# Mutating a minibinder against a minor fimbrial subunit

The target was a minor fimbrial subunit from Enterobacterales.

Target sequence: MNSTLKMISAAVFTTLFAGYANAAADNVNIQITGRVIASPCTTVNGGQNPLTVSLGDDISASSLQSAGSNSPWVEFDVALTGCPAGTTNVKATFTGSADTVDGTRWLNTAASKALNTSVELKDKATNVMLSNGSMLTAPVASNKATFKLKTAAYSSQGNATPGDISTVILASFVYQ

Starting binder: SALKEAREAVYEEIARDIAANFLSTDGKGDPKEFYENVKENMREYMEENGAEELYERFLEVLKELLQ

Predicted structure:
Amino acid sequence: MNSTLKMISAAVFTTLFAGYANAAADNVNIQITGRVIASPCTTVNGGQNPLTVSLGDDISASSLQSAGSNSPWVEFDVALTGCPAGTTNVKATFTGSADTVDGTRWLNTAASKALNTSVELKDKATNVMLSNGSMLTAPVASNKATFKLKTAAYSSQGNATPGDISTVILASFVYQ
Amino acid sequence: SALKEAREAVYEEIARDIAANFLSTDGKGDPKEFYENVKENMREYMEENGAEELYERFLEVLKELLQ
Repeated sequence: MNSTLKMISAAVFTTLFAGYANAAADNVNIQITGRVIASPCTTVNGGQNPLTVSLGDDISASSLQSAGSNSPWVEFDVALTGCPAGTTNVKATFTGSADTVDGTRWLNTAASKALNTSVELKDKATNVMLSNGSMLTAPVASNKATFKLKTAAYSSQGNATPGDISTVILASFVYQ
Repeated sequence: SALKEAREAVYEEIARDIAANFLSTDGKGDPKEFYENVKENMREYMEENGAEELYERFLEVLKELLQ
């Protein structure tokens, strides 16, 4: 009879089980996360918005007579300044209305538009076409990033008629 | 150095953009002629941006992307 009480008085059971609970609470992982992002350039084109680029007031219809012809190229810059030292490059995305006949060109949206016309946009250095959704990357050097571009009127079908040319292209920037 | 590697990554991204734009605008143009035209203009561009030392690597990447 009293031998079973001696085994029960080994109430060391309670102290043994307490030890396991302490091990489960001895430490915790603390995850600390964050994101550091590149700082933007402060100014685009000296604050000019929109940047207006004229193709000329006197484009001859004969220069747009043949299918696939274009007017003289007009060069222009999209210049970002005040680029902080931690910003290494800028990616531009060009968006607007694609031409319905040749979707690699931009739609002429002028109210009194020249028929059979569209607008070309190209990177000046590489001569690559920039169409709706195209991207370019410019490096930051001397706290500046510059997209050197060129534009012309275009006639995919030829036989352009007299009239106006206008299109709006949004350049959106991401900094890296 | 980490700075040099970061600058190399920028010009590799530039090459990828150039190649993507060429291919998406009907790559029926001659890629060799396009590459040779890029060479002439990009040397001046990269010199203006203090990146002349990266020019040969840039051309290597671009040529590979146009194949």

All structures and binding outcomes here were computed, and none was measured.

## The binder's two helices

The first mutant put lysine in place of Val10, in the binder's first helix. The starting design had no reliable placement on the target, so valine had no known partners. The mutant's predicted engagement faded. It too lacked a dependable pose, leaving the drop unexplained, and the start remained the running best.

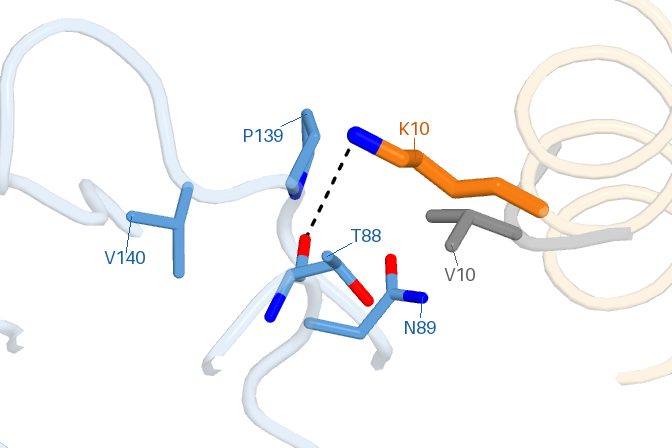
Lysine in place of Val10 near target Thr88, Asn89 and Pro139, with the old side chain gray, the new one orange and target residues blue. These views use one predicted model apiece and draw its polar contacts as dashes; some don't hold up in repeat predictions, and the text doesn't count them.

Next came glycine in place of Thr25, at the end of that helix and also without established contacts. This made little difference to predicted binding. Glycine only grazed target Thr104, and the mutation was dropped.

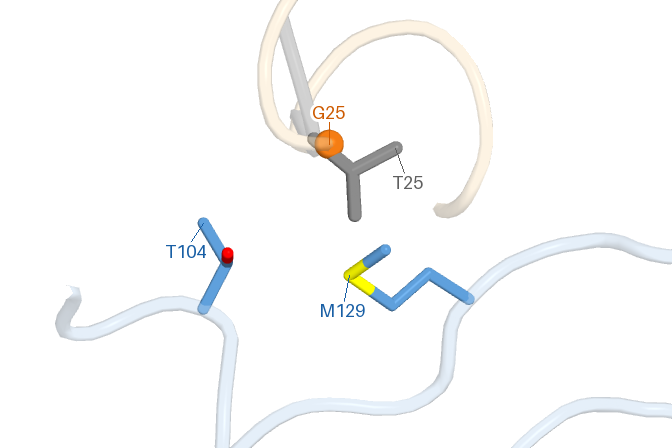
Glycine in place of Thr25, with target Thr104 and Met129.

Alanine in place of Tyr45 removed a ring from the second helix, again with no known partners. The binder was predicted to grip about the same. Alanine just brushed target Ala125, and the start stayed the running best.

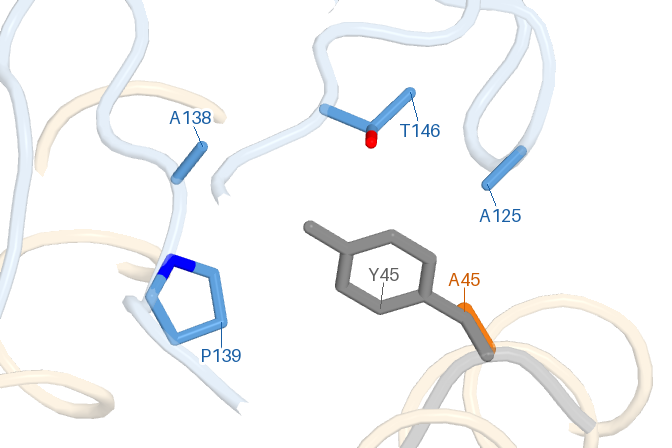
Alanine in place of Tyr45, with target Ala125, Pro139 and Thr146.

With phenylalanine in place of Val10, whose contacts were still undefined, engagement likely faded. No trustworthy pose emerged to explain why, and valine stayed.

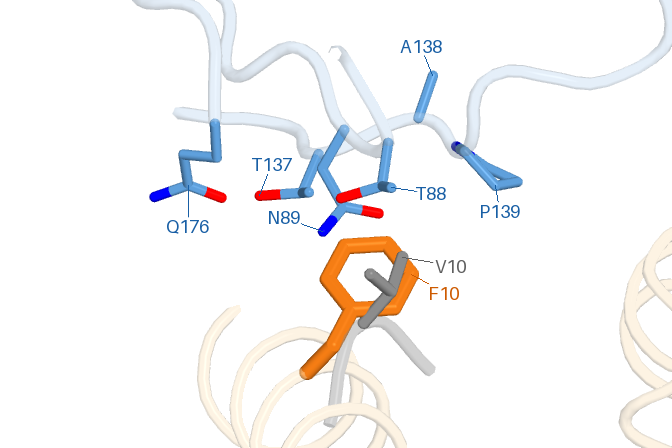
Phenylalanine in place of Val10, with target Thr88, Asn89 and Pro139.

Asparagine in place of Thr25 revisited another residue with no assigned partners. It made predicted binding far stronger and gave the new running best. Asn25 packed against target Met129 and hydrogen-bonded to its backbone, as well as to Ser131 and Ser134. An amide both donates and accepts hydrogen bonds, and reaches farther than threonine's hydroxyl. That probably let it anchor the binder where threonine and glycine could not.

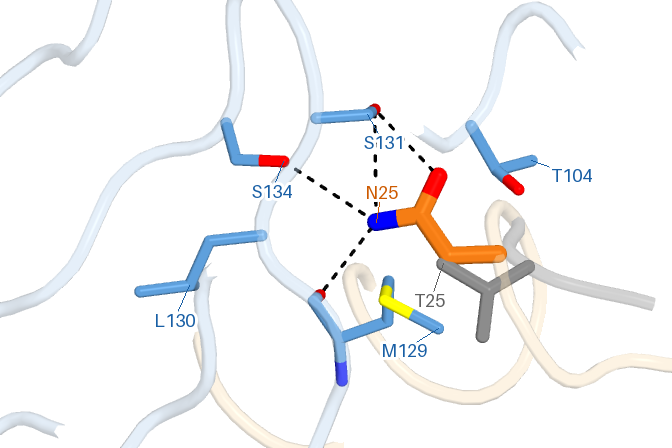
Asparagine in place of Thr25, with target Met129, Ser131 and Ser134.

## The binder's loop and first helix

Phenylalanine in place of Asp26 changed a loop residue that hydrogen-bonded to the backbone of target Met129. The modelled grip became far worse. The binder lost its reliable pose, plausibly because a bulky, nonpolar ring could not supply that bond. Asp26 was retained.

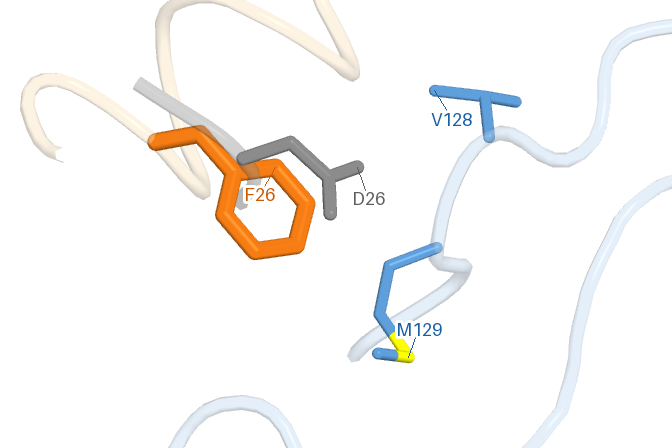
Phenylalanine in place of Asp26, with target Val128 and Met129.

Glutamate in place of Asp17 lengthened an acidic side chain in the first helix. Aspartate had formed a salt bridge with target Lys91, packed against Met135 and Leu136, and hydrogen-bonded to Thr137's side chain and backbone. Predicted engagement faded sharply. Glutamate kept the salt bridge and hydrogen bonds, but its packing slid from Met135 to Thr137, while binder Glu13 stopped packing against target Lys91 and Thr137. The extra carbon may have nudged the helix out of position, and aspartate stayed.

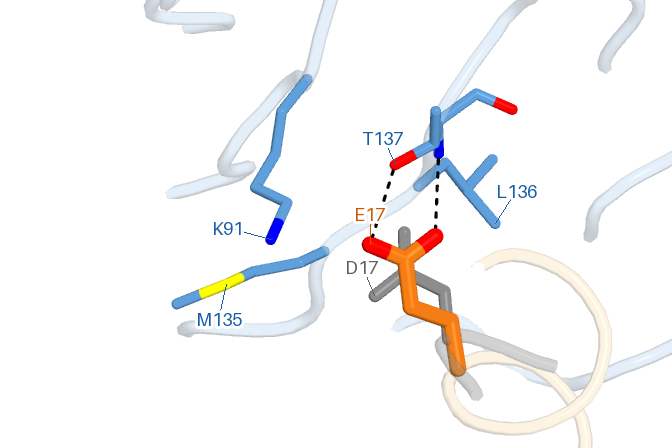
Glutamate in place of Asp17, with target Lys91, Met135, Leu136 and Thr137.

Threonine in place of Ile18 altered a residue resting against target Thr126. This made predicted binding stronger, and the mutation joined Asn25 in the running best. Threonine touched the same partner, so the contacts did not explain the gain, though a smaller, more polar side chain may suit that polar neighbor.

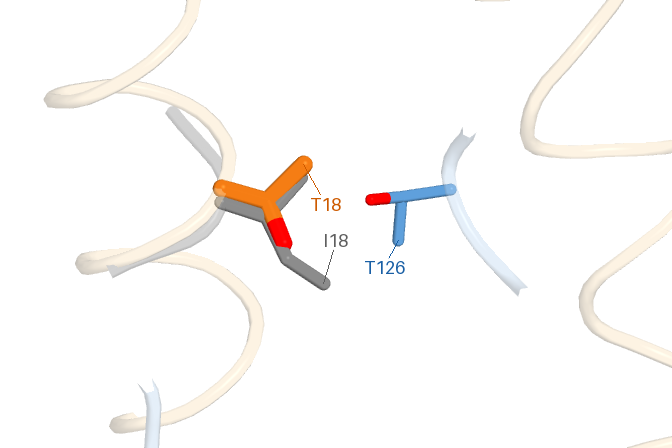
Threonine in place of Ile18, with target Thr126.

Tyrosine in place of Asn21 replaced an amide that lay against target Val128 and hydrogen-bonded to the Met135 backbone. The binder was predicted to grip far worse. Tyrosine touched Val128 and Met129 but lost the hydrogen bond. Elsewhere, binder Thr18 reached target Val128, and binder Tyr45 reached Pro139 and Lys148. However, binder Asp17 lost its salt bridge and Glu13 its packing, suggesting that the ring had shifted the whole binder. The running best was unchanged.

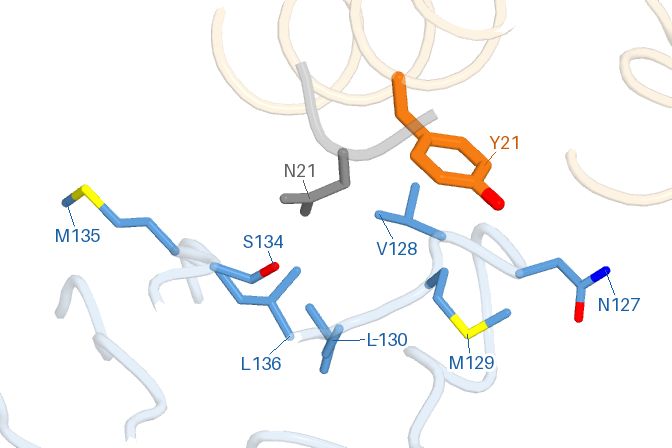
Tyrosine in place of Asn21, with target Val128, Met129 and Met135.

Isoleucine in place of Asn21 offered a smaller hydrophobic group at the same Val128 and Met135 contact. Predicted engagement fell steeply, and the mutant was set aside. No dependable pose remained, perhaps because isoleucine's side chain cannot hydrogen-bond to the target's backbone.

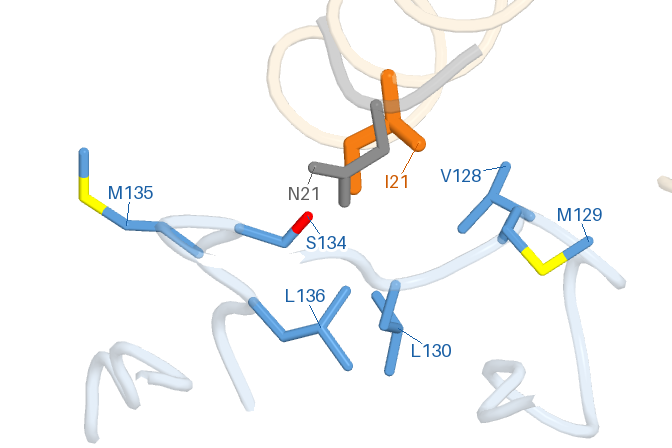
Isoleucine in place of Asn21, with target Val128 and Met135.

Leucine in place of Phe22 exchanged a ring that only skimmed target Val128. It made modelled binding stronger and was carried forward with Thr18 and Asn25. Leucine packed properly against Val128. Binder Asp26 gained packing against target Met129, and binder Met42 met target Ala125 through both packing and a backbone-to-backbone hydrogen bond, although Asn25 lost touch with target Thr104. The smaller side chain probably let the binder settle closer to this loop.

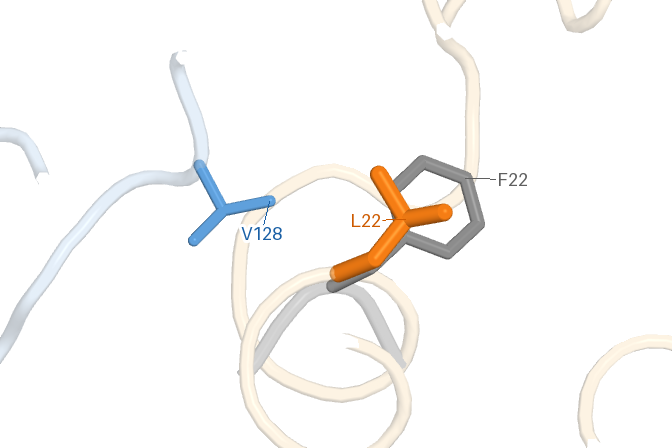
Leucine in place of Phe22, with target Val128.

## Facing the target's loop and neighboring strand

Valine in place of Asn41 changed a second-helix residue that packed against target Ala125. The predicted grip was far worse, and Asn41 stayed. The pose became uncertain, so the cause was unclear, though valine's branched, nonpolar shape may fit poorly there.

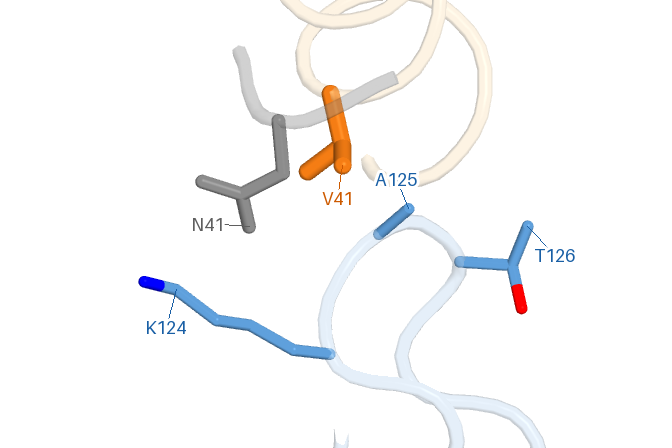
Valine in place of Asn41, with target Lys124, Ala125 and Thr126.

Arginine in place of Ile14 put a long, charged side chain where the first helix rested on target Thr137. Computed engagement faded markedly. Arginine formed a salt bridge with target Asp123, packed against Leu136 and hydrogen-bonded to the Thr137 backbone. Farther along the binder, though, Asn21 left target Val128, Asn25 lost its bond to Ser134, and Asp26 lost its bond to Met129. Accommodating arginine apparently cost more than its new contacts returned, and Ile14 was kept.

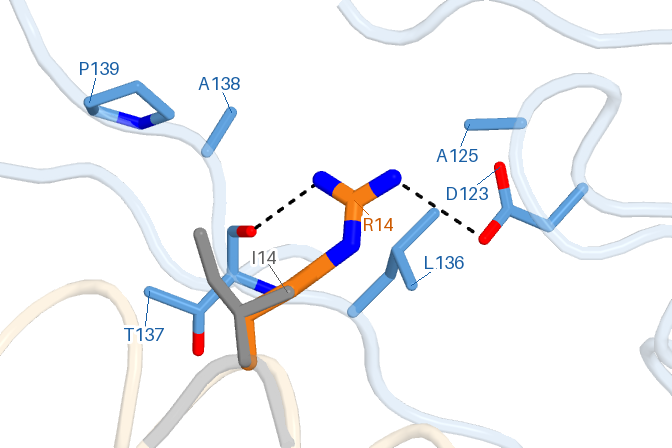
Arginine in place of Ile14, with target Asp123, Leu136 and Thr137.

Aspartate in place of Asn21 kept the shape that fitted target Val128 and Met135 but added a charge. It made predicted binding far weaker and was not adopted. The binder had no reliable pose. Aspartate lacks asparagine's hydrogen-bond-donating NH₂, as do isoleucine and tyrosine, so that precisely placed donor was probably what mattered.

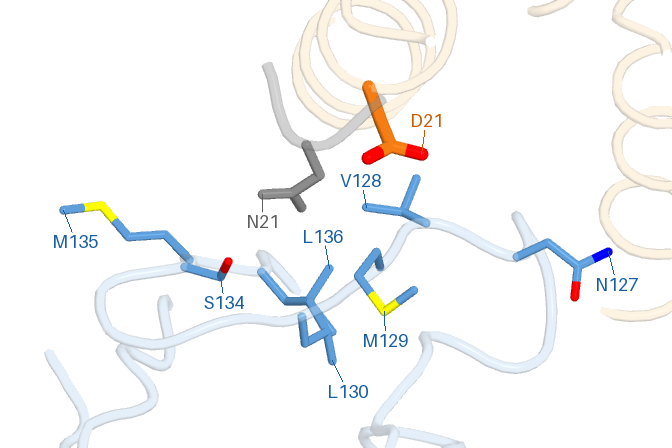
Aspartate in place of Asn21, with target Val128 and Met135.

Glutamine in place of Asn41 lengthened the amide lying against target Ala125. The binder was expected to grip far worse. Glutamine moved onto target Thr126 and Asn127, while binder Met42 lost its backbone bond to Ala125. Binder Tyr11 and Asp26 also stopped packing against target Pro139 and Met129, respectively. Together with the valine result, this suggested a snug site sensitive to shape, and Asn41 remained.

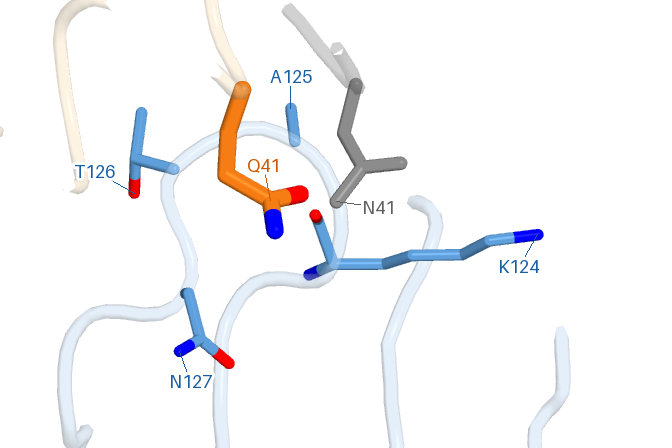
Glutamine in place of Asn41, with target Ala125, Thr126 and Asn127.

## The whole interface

The best design carried threonine in place of Ile18, leucine in place of Phe22 and asparagine in place of Thr25. It had a confidently modelled interface and far stronger predicted binding than the start.

Final binder: SALKEAREAVYEEIARDTAANLLSNDGKGDPKEFYENVKENMREYMEENGAEELYERFLEVLKELLQ

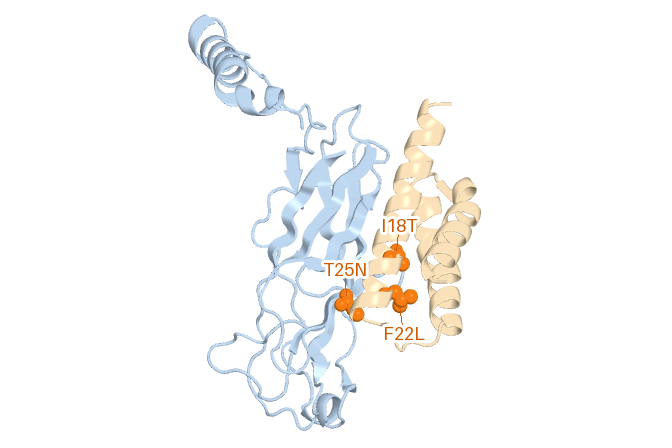
The final complex, with the target pale blue, the binder pale orange and the mutated side chains as orange spheres.

The predictions favored short polar side chains that hydrogen-bond to the target's backbone: binder Asp17 at Thr137, Asn21 at Met135, and Asn25 and Asp26 at Met129. Asp17 and Glu13 also paired with target Lys91.

Around these anchors, they favored modestly sized packing residues: binder Ile14 on Thr137, Thr18 on Thr126, Leu22 on Val128 and Asn41 on Ala125. Binder Val10 and Tyr45 both reached target Pro139 in the final model, but were varied only before a reliable pose existed, so their requirements remained less certain.

The changes to avoid, by these predictions, were longer side chains at binder positions 14, 17 and 41, rings at 21, 22 and 26, and loss of the amide at 21, 25 or 41. Even a new salt bridge did not help when the existing hydrogen bonds were disturbed.